The target is a phage tail protein from Macrococcus, possibly a single domain of it. Its binding site combines a helical surface with adjoining loops, and the binder is a nanobody. The structures and binding effects described here all come from computation, with no experimental measurement behind them.

Target sequence: MAKQIELTVDYEKGTKKVFKMKVLTGLHTMRAMRLGAKLEKLNDSKDKEAVLSEIDLIEELLDLITDAYKEQFTKDEMLEGISQSDFYDVLQEQLAMIAAPDIQSKDTKDFLEKKKN

Starting nanobody: QVQLVESGGGLVQAGGSLRLSCAASRRTYGPYNMAWFRQAPGKEREFVAKISPSGRSTTYGDSVKGRFTISRDKGKNTVYLQMDSLKPEDTAVYYCAAGSWINFGVGEEYFSYWGQGTQVTVSS

The two are predicted to dock like this:
């Protein structure tokens, strides 16, 4: 899959725009893997402190995503451009794109669907 | 805590169809991947299908691809498994499972919550 995001940029008209990630580095990969691990660790808690911690980690993820796109859009523009129902799917997809090797092929698709590690 | 309850299991003839349902706890919208696994007697638990929180991404085990369809209603805590062209080797206890939205994998270790299972028996 191409490393990109589609955002609604005009809510009234439903206009959408596709943005492409810029060149990623090992730092992006490390940040993505660390964030993924932290978020997985919190998934079983329902107390108020765990929910607030998840929000903080999601804010870090939004920072990572906007960095990966070299500020082609702000965090607010990204949040406004994603439907409420797709929110978690989009975040997970973006995190996976940042963490995965920069390969746009069948192997990349298989890698993302067969993560057994 | 998420509690999962499967329903819709039963006896069906080979070539037939069956639809399983999995009701999740009282959360109206959760950030969980939902999955179906199955276990035949004497065998290890096998991944069947996974669906993302919004339902836009699905993954299938090779043995069921093209015959089974996982789905969920947006904003509801119910996930479904439509099983078509059933074969005797599909006979198993089917388990609903839930795991963090952040996980990419299909292994059992990526799912923290499990239902009690529902029996599906496919007769020849």
């Amino acid at each position: 899959m191409a490393k990109q995001i589609e955002l609604t940029v005009d809510y009234e008209k439903g206009t959408k725009k596709v943005f492409k990630m810029k060149v990623l580095t090992g730092l992006h990969t490390m940040r993505a893997m660390r964030l993924g691990a932290k978020l997985e660790k919190l998934n079983d808690s329902k107390d108020k402190e765990a929910v607030l911690s998840e929000i903080d980690l999601i804010e870090e993820l939004l920072d990572l995503i906007t960095d990966a796109y070299k500020e082609q859009f702000t965090k607010d523009e990204m949040l406004e451009g994603i439907s409420q129902s797709d929110f978690y799917d989009v975040l997970q997809e973006q995190l996976a794109m940042i963490a995965a090797p920069d390969i746009q092929s069948k192997d990349t698709k298989d890698f993302l669907e067969k993560k057994k590690n | 805590q998420v509690q999962l309850v499967e329903s819709g299991g039963g006896l069906v003839q080979a070539g037939g169809s069956l639809r399983l349902s999995c009701a999740a706890s009282r959360r109206t919208y959760g950030p969980y991947n939902m999955a179906w696994f199955r276990q035949a007697p004497g065998k290890e638990r096998e991944f069947v299908a996974k669906i993302s929180p919004s339902g836009r991404s699905t993954t299938y085990g090779d043995s069921v691809k093209g015959r089974f369809t996982i789905s969920r209603d947006k904003g509801k805590n119910t996930v479904y498994l439509q099983m078509d062209s059933l074969k005797p080797e599909d006979t198993a206890v089917y388990y609903c499972a839930a795991g963090s939205w952040i996980n990419f994998g299909v292994g059992e270790e990526y799912f923290s919550y499990w239902g009690q299972g529902t029996q599906v028996t496919v007769s020849s």

Residues are numbered sequentially along each chain, not by an antibody scheme. At the start, the binder's CDR2 faces the acidic target residues D86, D89 and E93, while CDR3 lies against a more hydrophobic surface that includes L39, Y88 and L95. Each design mutates the best sequence so far, called the template, and is compared with it.

Changing S to L at position 54, I to L at 102 and Y to R at 110 appears, in the prediction, to compromise binding severely. In the template, binder S54 hydrogen bonds to target D89, I102 rests on target L39, E40 and L95, and Y110 touches target K116. Leucine cannot replace the serine hydroxyl, but the variant has no reliable pose, so the cause remains open.

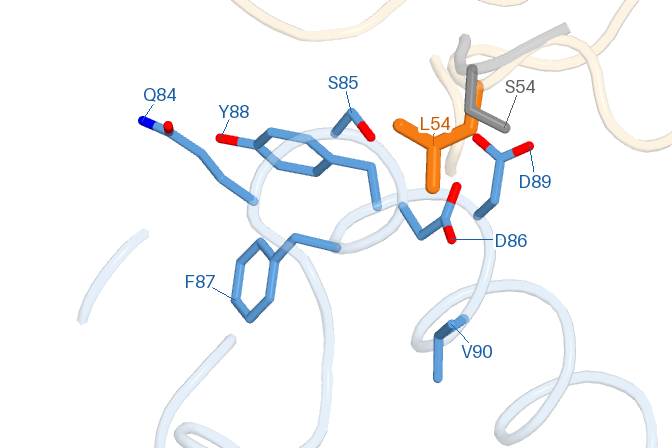
S to L at binder position 54, laid onto the template's pose near target D86, Y88 and D89, with the old side chain gray, the new one orange and target residues blue. Throughout, dashed lines are the polar contacts of just the one model drawn; the description keeps to bonds found in a majority of the models.

Once Y to S at position 32 and R to I at 56 are adopted, the binder is predicted to bind far more loosely. Binder Y32 has no stable target contact, whereas R56 forms salt bridges with target D86 and E93. Losing that charge is a plausible cause, although no dependable complex emerges to show it.

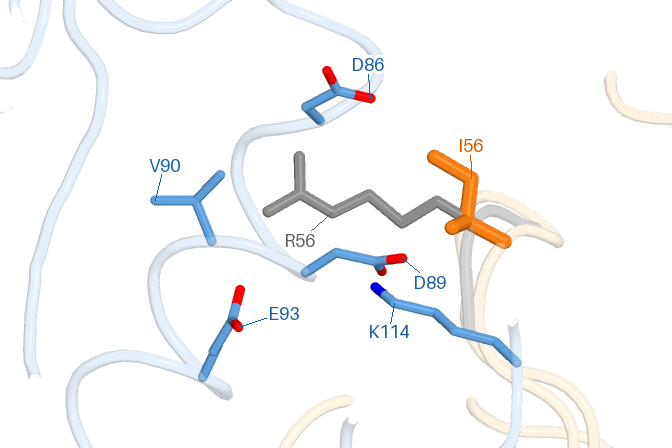
R to I at binder position 56, with target D86, D89 and E93.

For predicted binding, R to K at position 27 is about neutral. This CDR1 residue keeps its positive charge and makes no lasting target contact in either form. The template is unchanged.

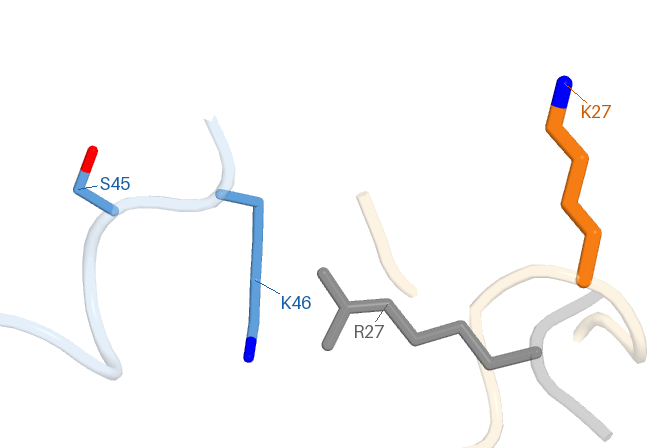
R to K at binder position 27, with target S45 and K46.

As a result of Y to S at position 29 and S to H at 100, predicted affinity is gained. Binder position 29 has no steady contact before or after. In CDR3, S100 only packs against target N43, whereas histidine also reaches L39 and hydrogen bonds to its backbone. That longer polar reach may explain the gain, though neither mutation is tested alone. Both enter the template.

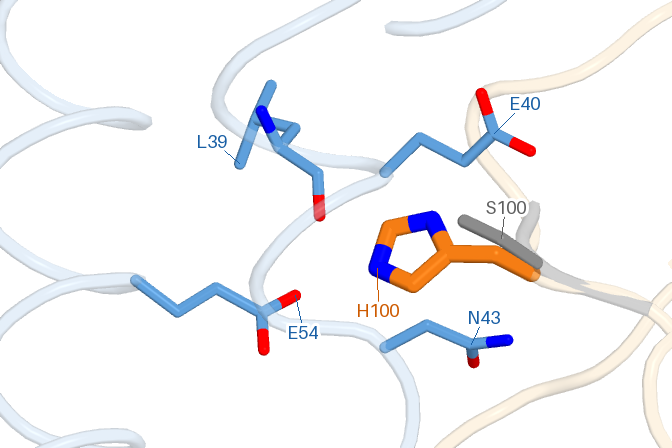
S to H at binder position 100, with target L39, E40 and N43.

Carrying W to R at position 101 and F to W at 104, the binder is expected to bind worse than the template. Binder W101 lies against target L39, I58, Y88, L91 and Q92 and hydrogen bonds to E54. Arginine forms a salt bridge with target E54 but keeps only Y88 as a packing partner. Binder W104 retains target A96 and loses Q92, the pose shifts, and binder I102 leaves target E40 and L95. The new charge pairing seemingly fails to repay the lost packing.

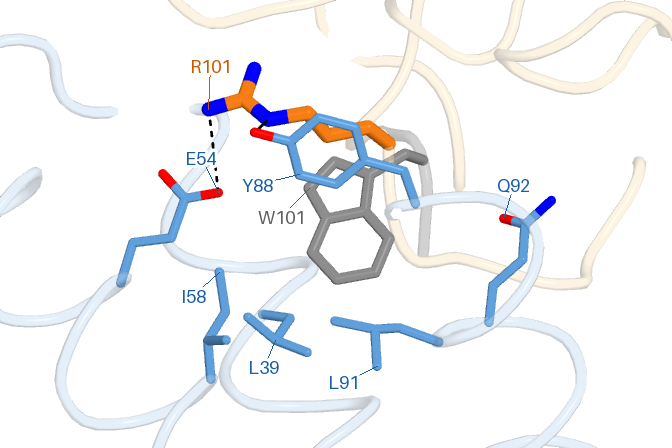
W to R at binder position 101, with target L39, E54, Y88 and L91.

For S to Q at position 54, computed binding is much higher. Serine bonds only to target D89. Glutamine extends to the backbone of target Q84, S85, F87, Y88 and D89, where a loop runs into a helix. Its amide both donates and accepts hydrogen bonds, which probably suits the main-chain groups exposed at such a junction. The pose shifts, and the backbones of binder G55 and R56 now bond to target D89 too. This lone mutation accounts for the gain and joins the template.

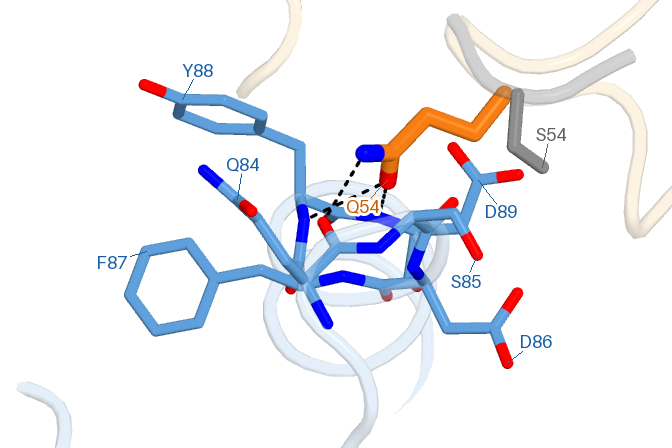
S to Q at binder position 54, with target Q84 through D89.

Replacing G with I at position 55 and N with W at 103 appears to compromise modelled binding severely. In the template, the backbone of binder G55 bonds to target D89, and N103 bonds to target E40 and Q92. A branched residue may strain the CDR2 turn and tryptophan may crowd the helical surface, but without a credible pose both remain conjectures.

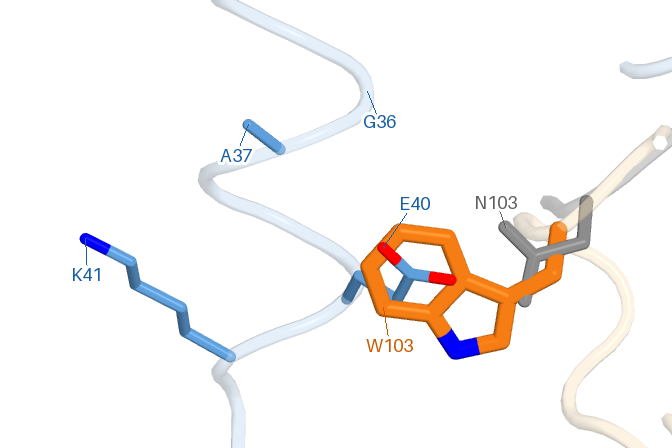
N to W at binder position 103, laid onto the template's pose near target G36, A37 and E40.

Once S to F at position 52, P to V at 53 and S to L at 57 are introduced, the binder is predicted to hold the target much more loosely. Binder S52 hydrogen bonds to target D89, P53 only grazes it, and S57 has no regular partner. Phenylalanine removes a hydroxyl and adds bulk beside that carboxylate, a possible cause that the uncertain pose cannot confirm.

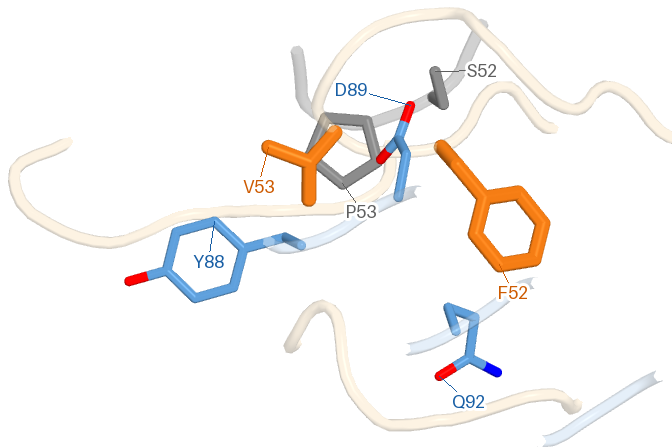
S to F at binder position 52 and P to V at 53, with target Y88, D89 and Q92.

For predicted binding, combining Q to S at position 54, H to S at 100 and F to M at 104 is strongly detrimental. Binder S54 falls back to target D89 alone, and in the shifted pose G55 and R56 lose their backbone bonds to it. Binder S100 trades target L39 for N43, and M104 loses target L95. Undoing the glutamine's demonstrated gain probably explains much of the decline.

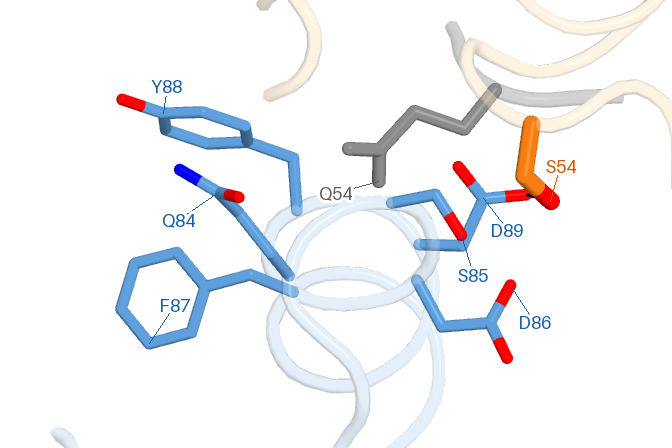
Q to S at binder position 54, with target Q84 through D89.

As a result of P to K at position 31, P to L at 53 and F to A at 104, computed affinity is gained. Binder K31 keeps the proline's packing on target Y88 and adds a salt bridge to target E54. Binder L53, where proline hardly touched the target, packs on Y88, and its backbone bonds to D89, plausibly because it now has the amide hydrogen that proline lacks. Binder A104 gives up most of the phenylalanine's packing on target Q92, L95 and A96. Credit cannot be divided among the mutations, and all three enter the template.

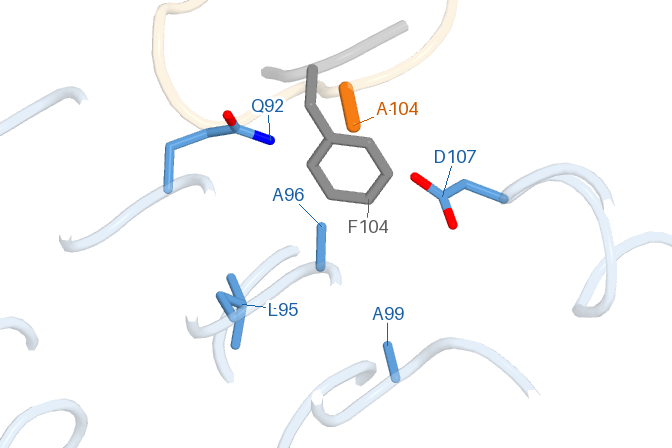
F to A at binder position 104, with target Q92, L95 and A96.

Carrying Q to L at position 54, N to Q at 103 and A to L at 104, the binder is predicted to bind far worse than the template. Leucine at 54 has no amide to offer the target backbone, which is a likely cause. The longer residue at 103 may also disturb the bond to target E40, and 104 gains bulk near target A96. No trustworthy pose separates these effects.

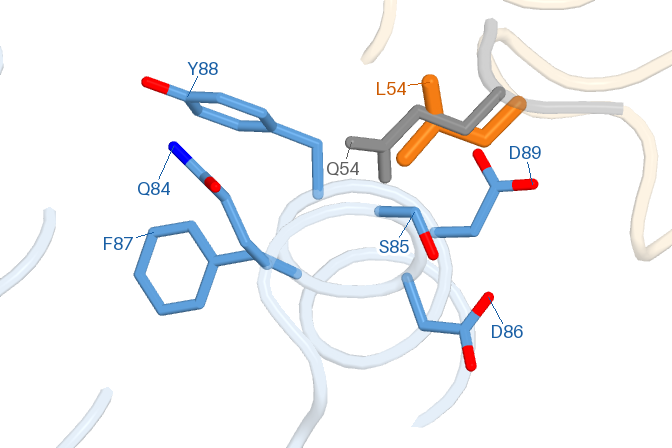
Q to L at binder position 54, with target Q84 through D89.

For S to T at position 29, Q to K at 54 and I to T at 102, modelled binding is much lower. Binder position 29 still lacks a steady contact. Binder K54 touches target S85 and D89 but loses the glutamine's bonds to the target backbone, suggesting that length and positive charge cannot replace the amide. The pose shifts, and the smaller binder T102 keeps target L39 and L95 but loses E40 and Q92.

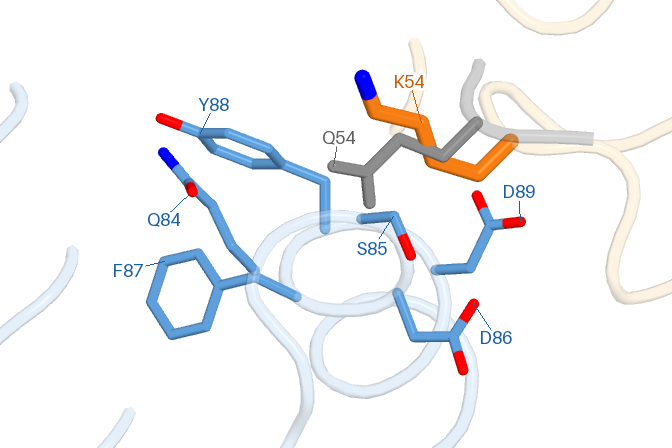
Q to K at binder position 54, with target Q84 through D89.

Exchanging K for I at position 31 and Y for T at 113 appears to compromise predicted binding severely. Binder I31 cannot form the salt bridge with target E54 and only brushes Y88, while position 113 loses a marginal contact with target D44. The lysine seems the greater loss, although it is not isolated.

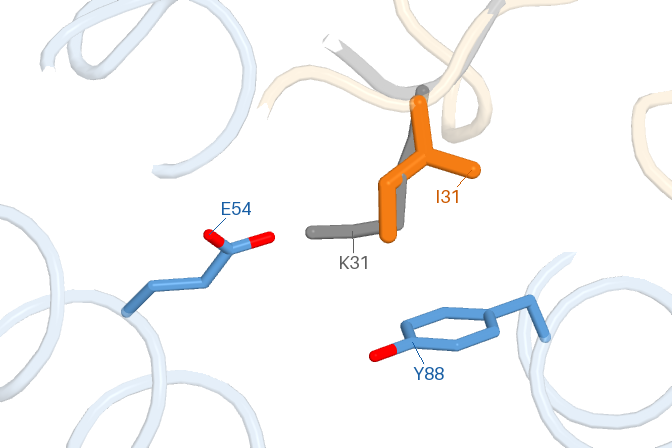
K to I at binder position 31, with target E54 and Y88.

Once S to G at position 29, R to S at 56 and H to R at 100 are adopted, the binder is expected to bind more loosely. Binder G29 just grazes target K46. Binder S56 hydrogen bonds to target D89 but gives up the salt bridges to D86 and E93. Binder R100 leaves target L39 for a bond to the E40 backbone and a salt bridge with D44. These new polar contacts apparently compensate only in part.

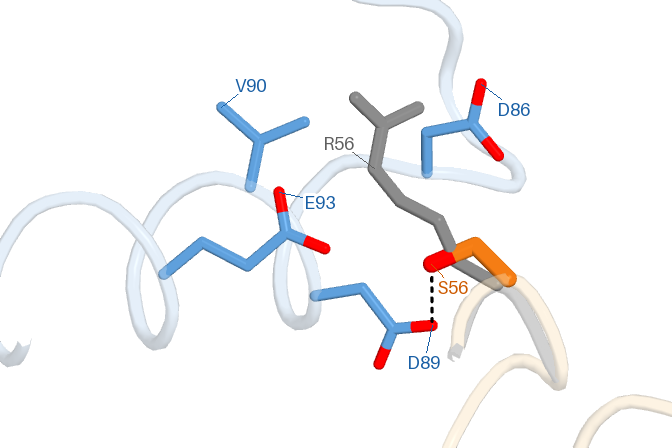
R to S at binder position 56, with target D86, D89, V90 and E93.

For computed binding, S to P at position 57, H to S at 100 and A to R at 104 are together strongly detrimental. Binder S100 loses the bond to the target L39 backbone, and R104 packs on target Q92 and A96 without forming a salt bridge. Binder P57 loses only faint contacts, but L53 and G55 no longer bond to target D89, so proline may distort CDR2.

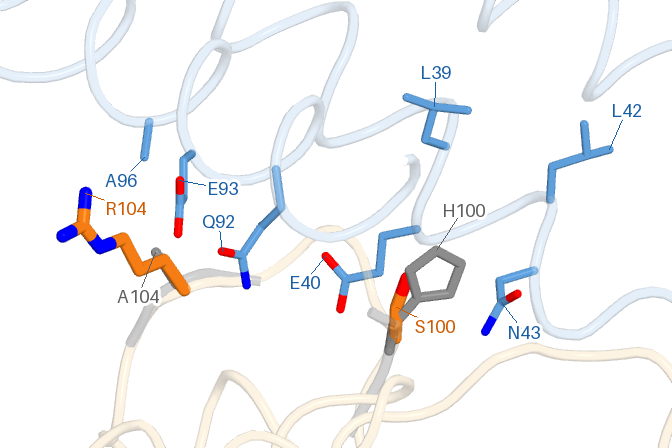
H to S at binder position 100 and A to R at 104, with target L39, E40, N43, Q92 and A96.

As a result of R to H at position 56, H to L at 100 and N to Y at 103, much predicted affinity is lost. The replaced binder residues bond to target D86 and E93, to the L39 backbone and to E40, respectively. Histidine is shorter than arginine and mostly uncharged, leucine is nonpolar, and tyrosine is bulky. Any of these could matter, and the pose is too uncertain to tell.

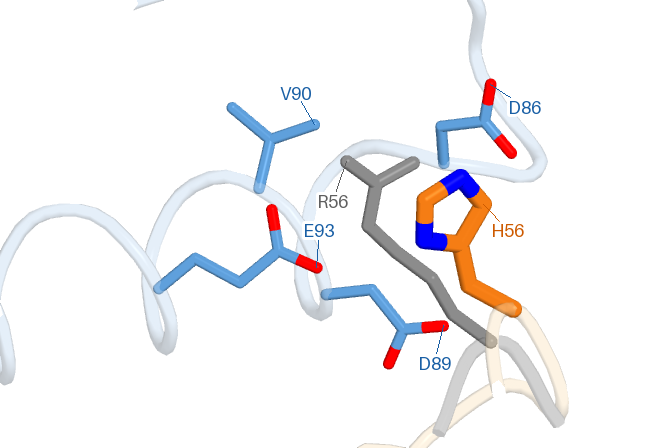
R to H at binder position 56, with target D86, D89 and E93.

Carrying Y to Q at position 110 and Y to F at 113, the binder is predicted to bind much like the template, which is retained. Binder position 110 now has no persistent target contact in either form, and 113 loses only its slight touch on target D44.

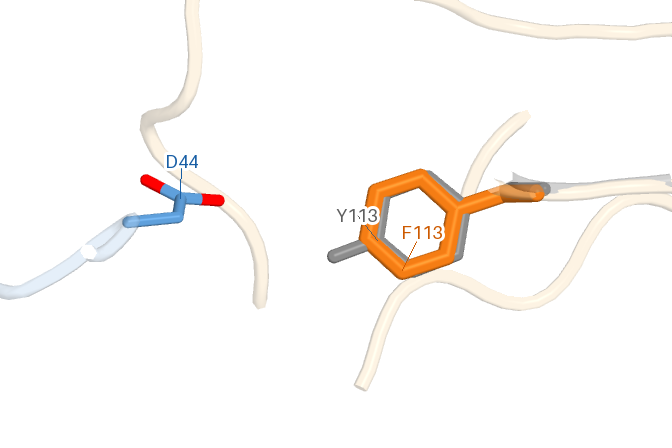
Y to F at binder position 113, with target D44.

The best design overall carries Y to S at position 29, P to K at 31, P to L at 53, S to Q at 54, S to H at 100 and F to A at 104. It is predicted to bind far better than the starting nanobody, with a confidently modelled interface.

Final nanobody: QVQLVESGGGLVQAGGSLRLSCAASRRTSGKYNMAWFRQAPGKEREFVAKISLQGRSTTYGDSVKGRFTISRDKGKNTVYLQMDSLKPEDTAVYYCAAGHWINAGVGEEYFSYWGQGTQVTVSS

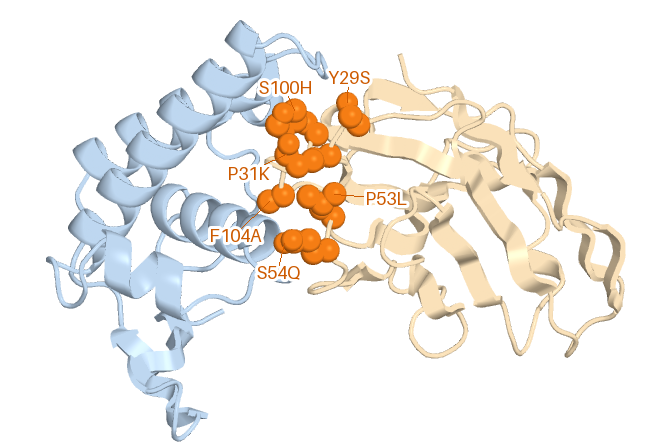
The whole final complex, with the target pale blue, the binder pale orange and the side chains that differ from the start as orange spheres.

The predictions favor a binder whose CDR2 grips target Q84 through D89. The clearest preference is for glutamine at binder position 54, whose amide bonds to the target backbone. Around it, the favored design has a small hydroxyl at 52, leucine at 53 against target Y88, glycine at 55, and arginine at 56 pairing with target D86 and E93. Lysine at binder position 31 adds a salt bridge to target E54. In CDR3, the predictions favor histidine at 100 for the target L39 backbone, tryptophan at 101 and isoleucine at 102 for packing, and asparagine at 103 for target E40. Alanine suffices at 104, and binder positions 27, 110 and 113 tolerate some change.

Apart from position 54, these preferences at the interface rest on grouped mutations and are less certain. The predictions argue against hydrophobic replacements for the polar contact residues, against bulk at binder positions 52 and 55 or proline at 57, and against trading established packing or backbone bonds for a positive charge merely because the target is acidic.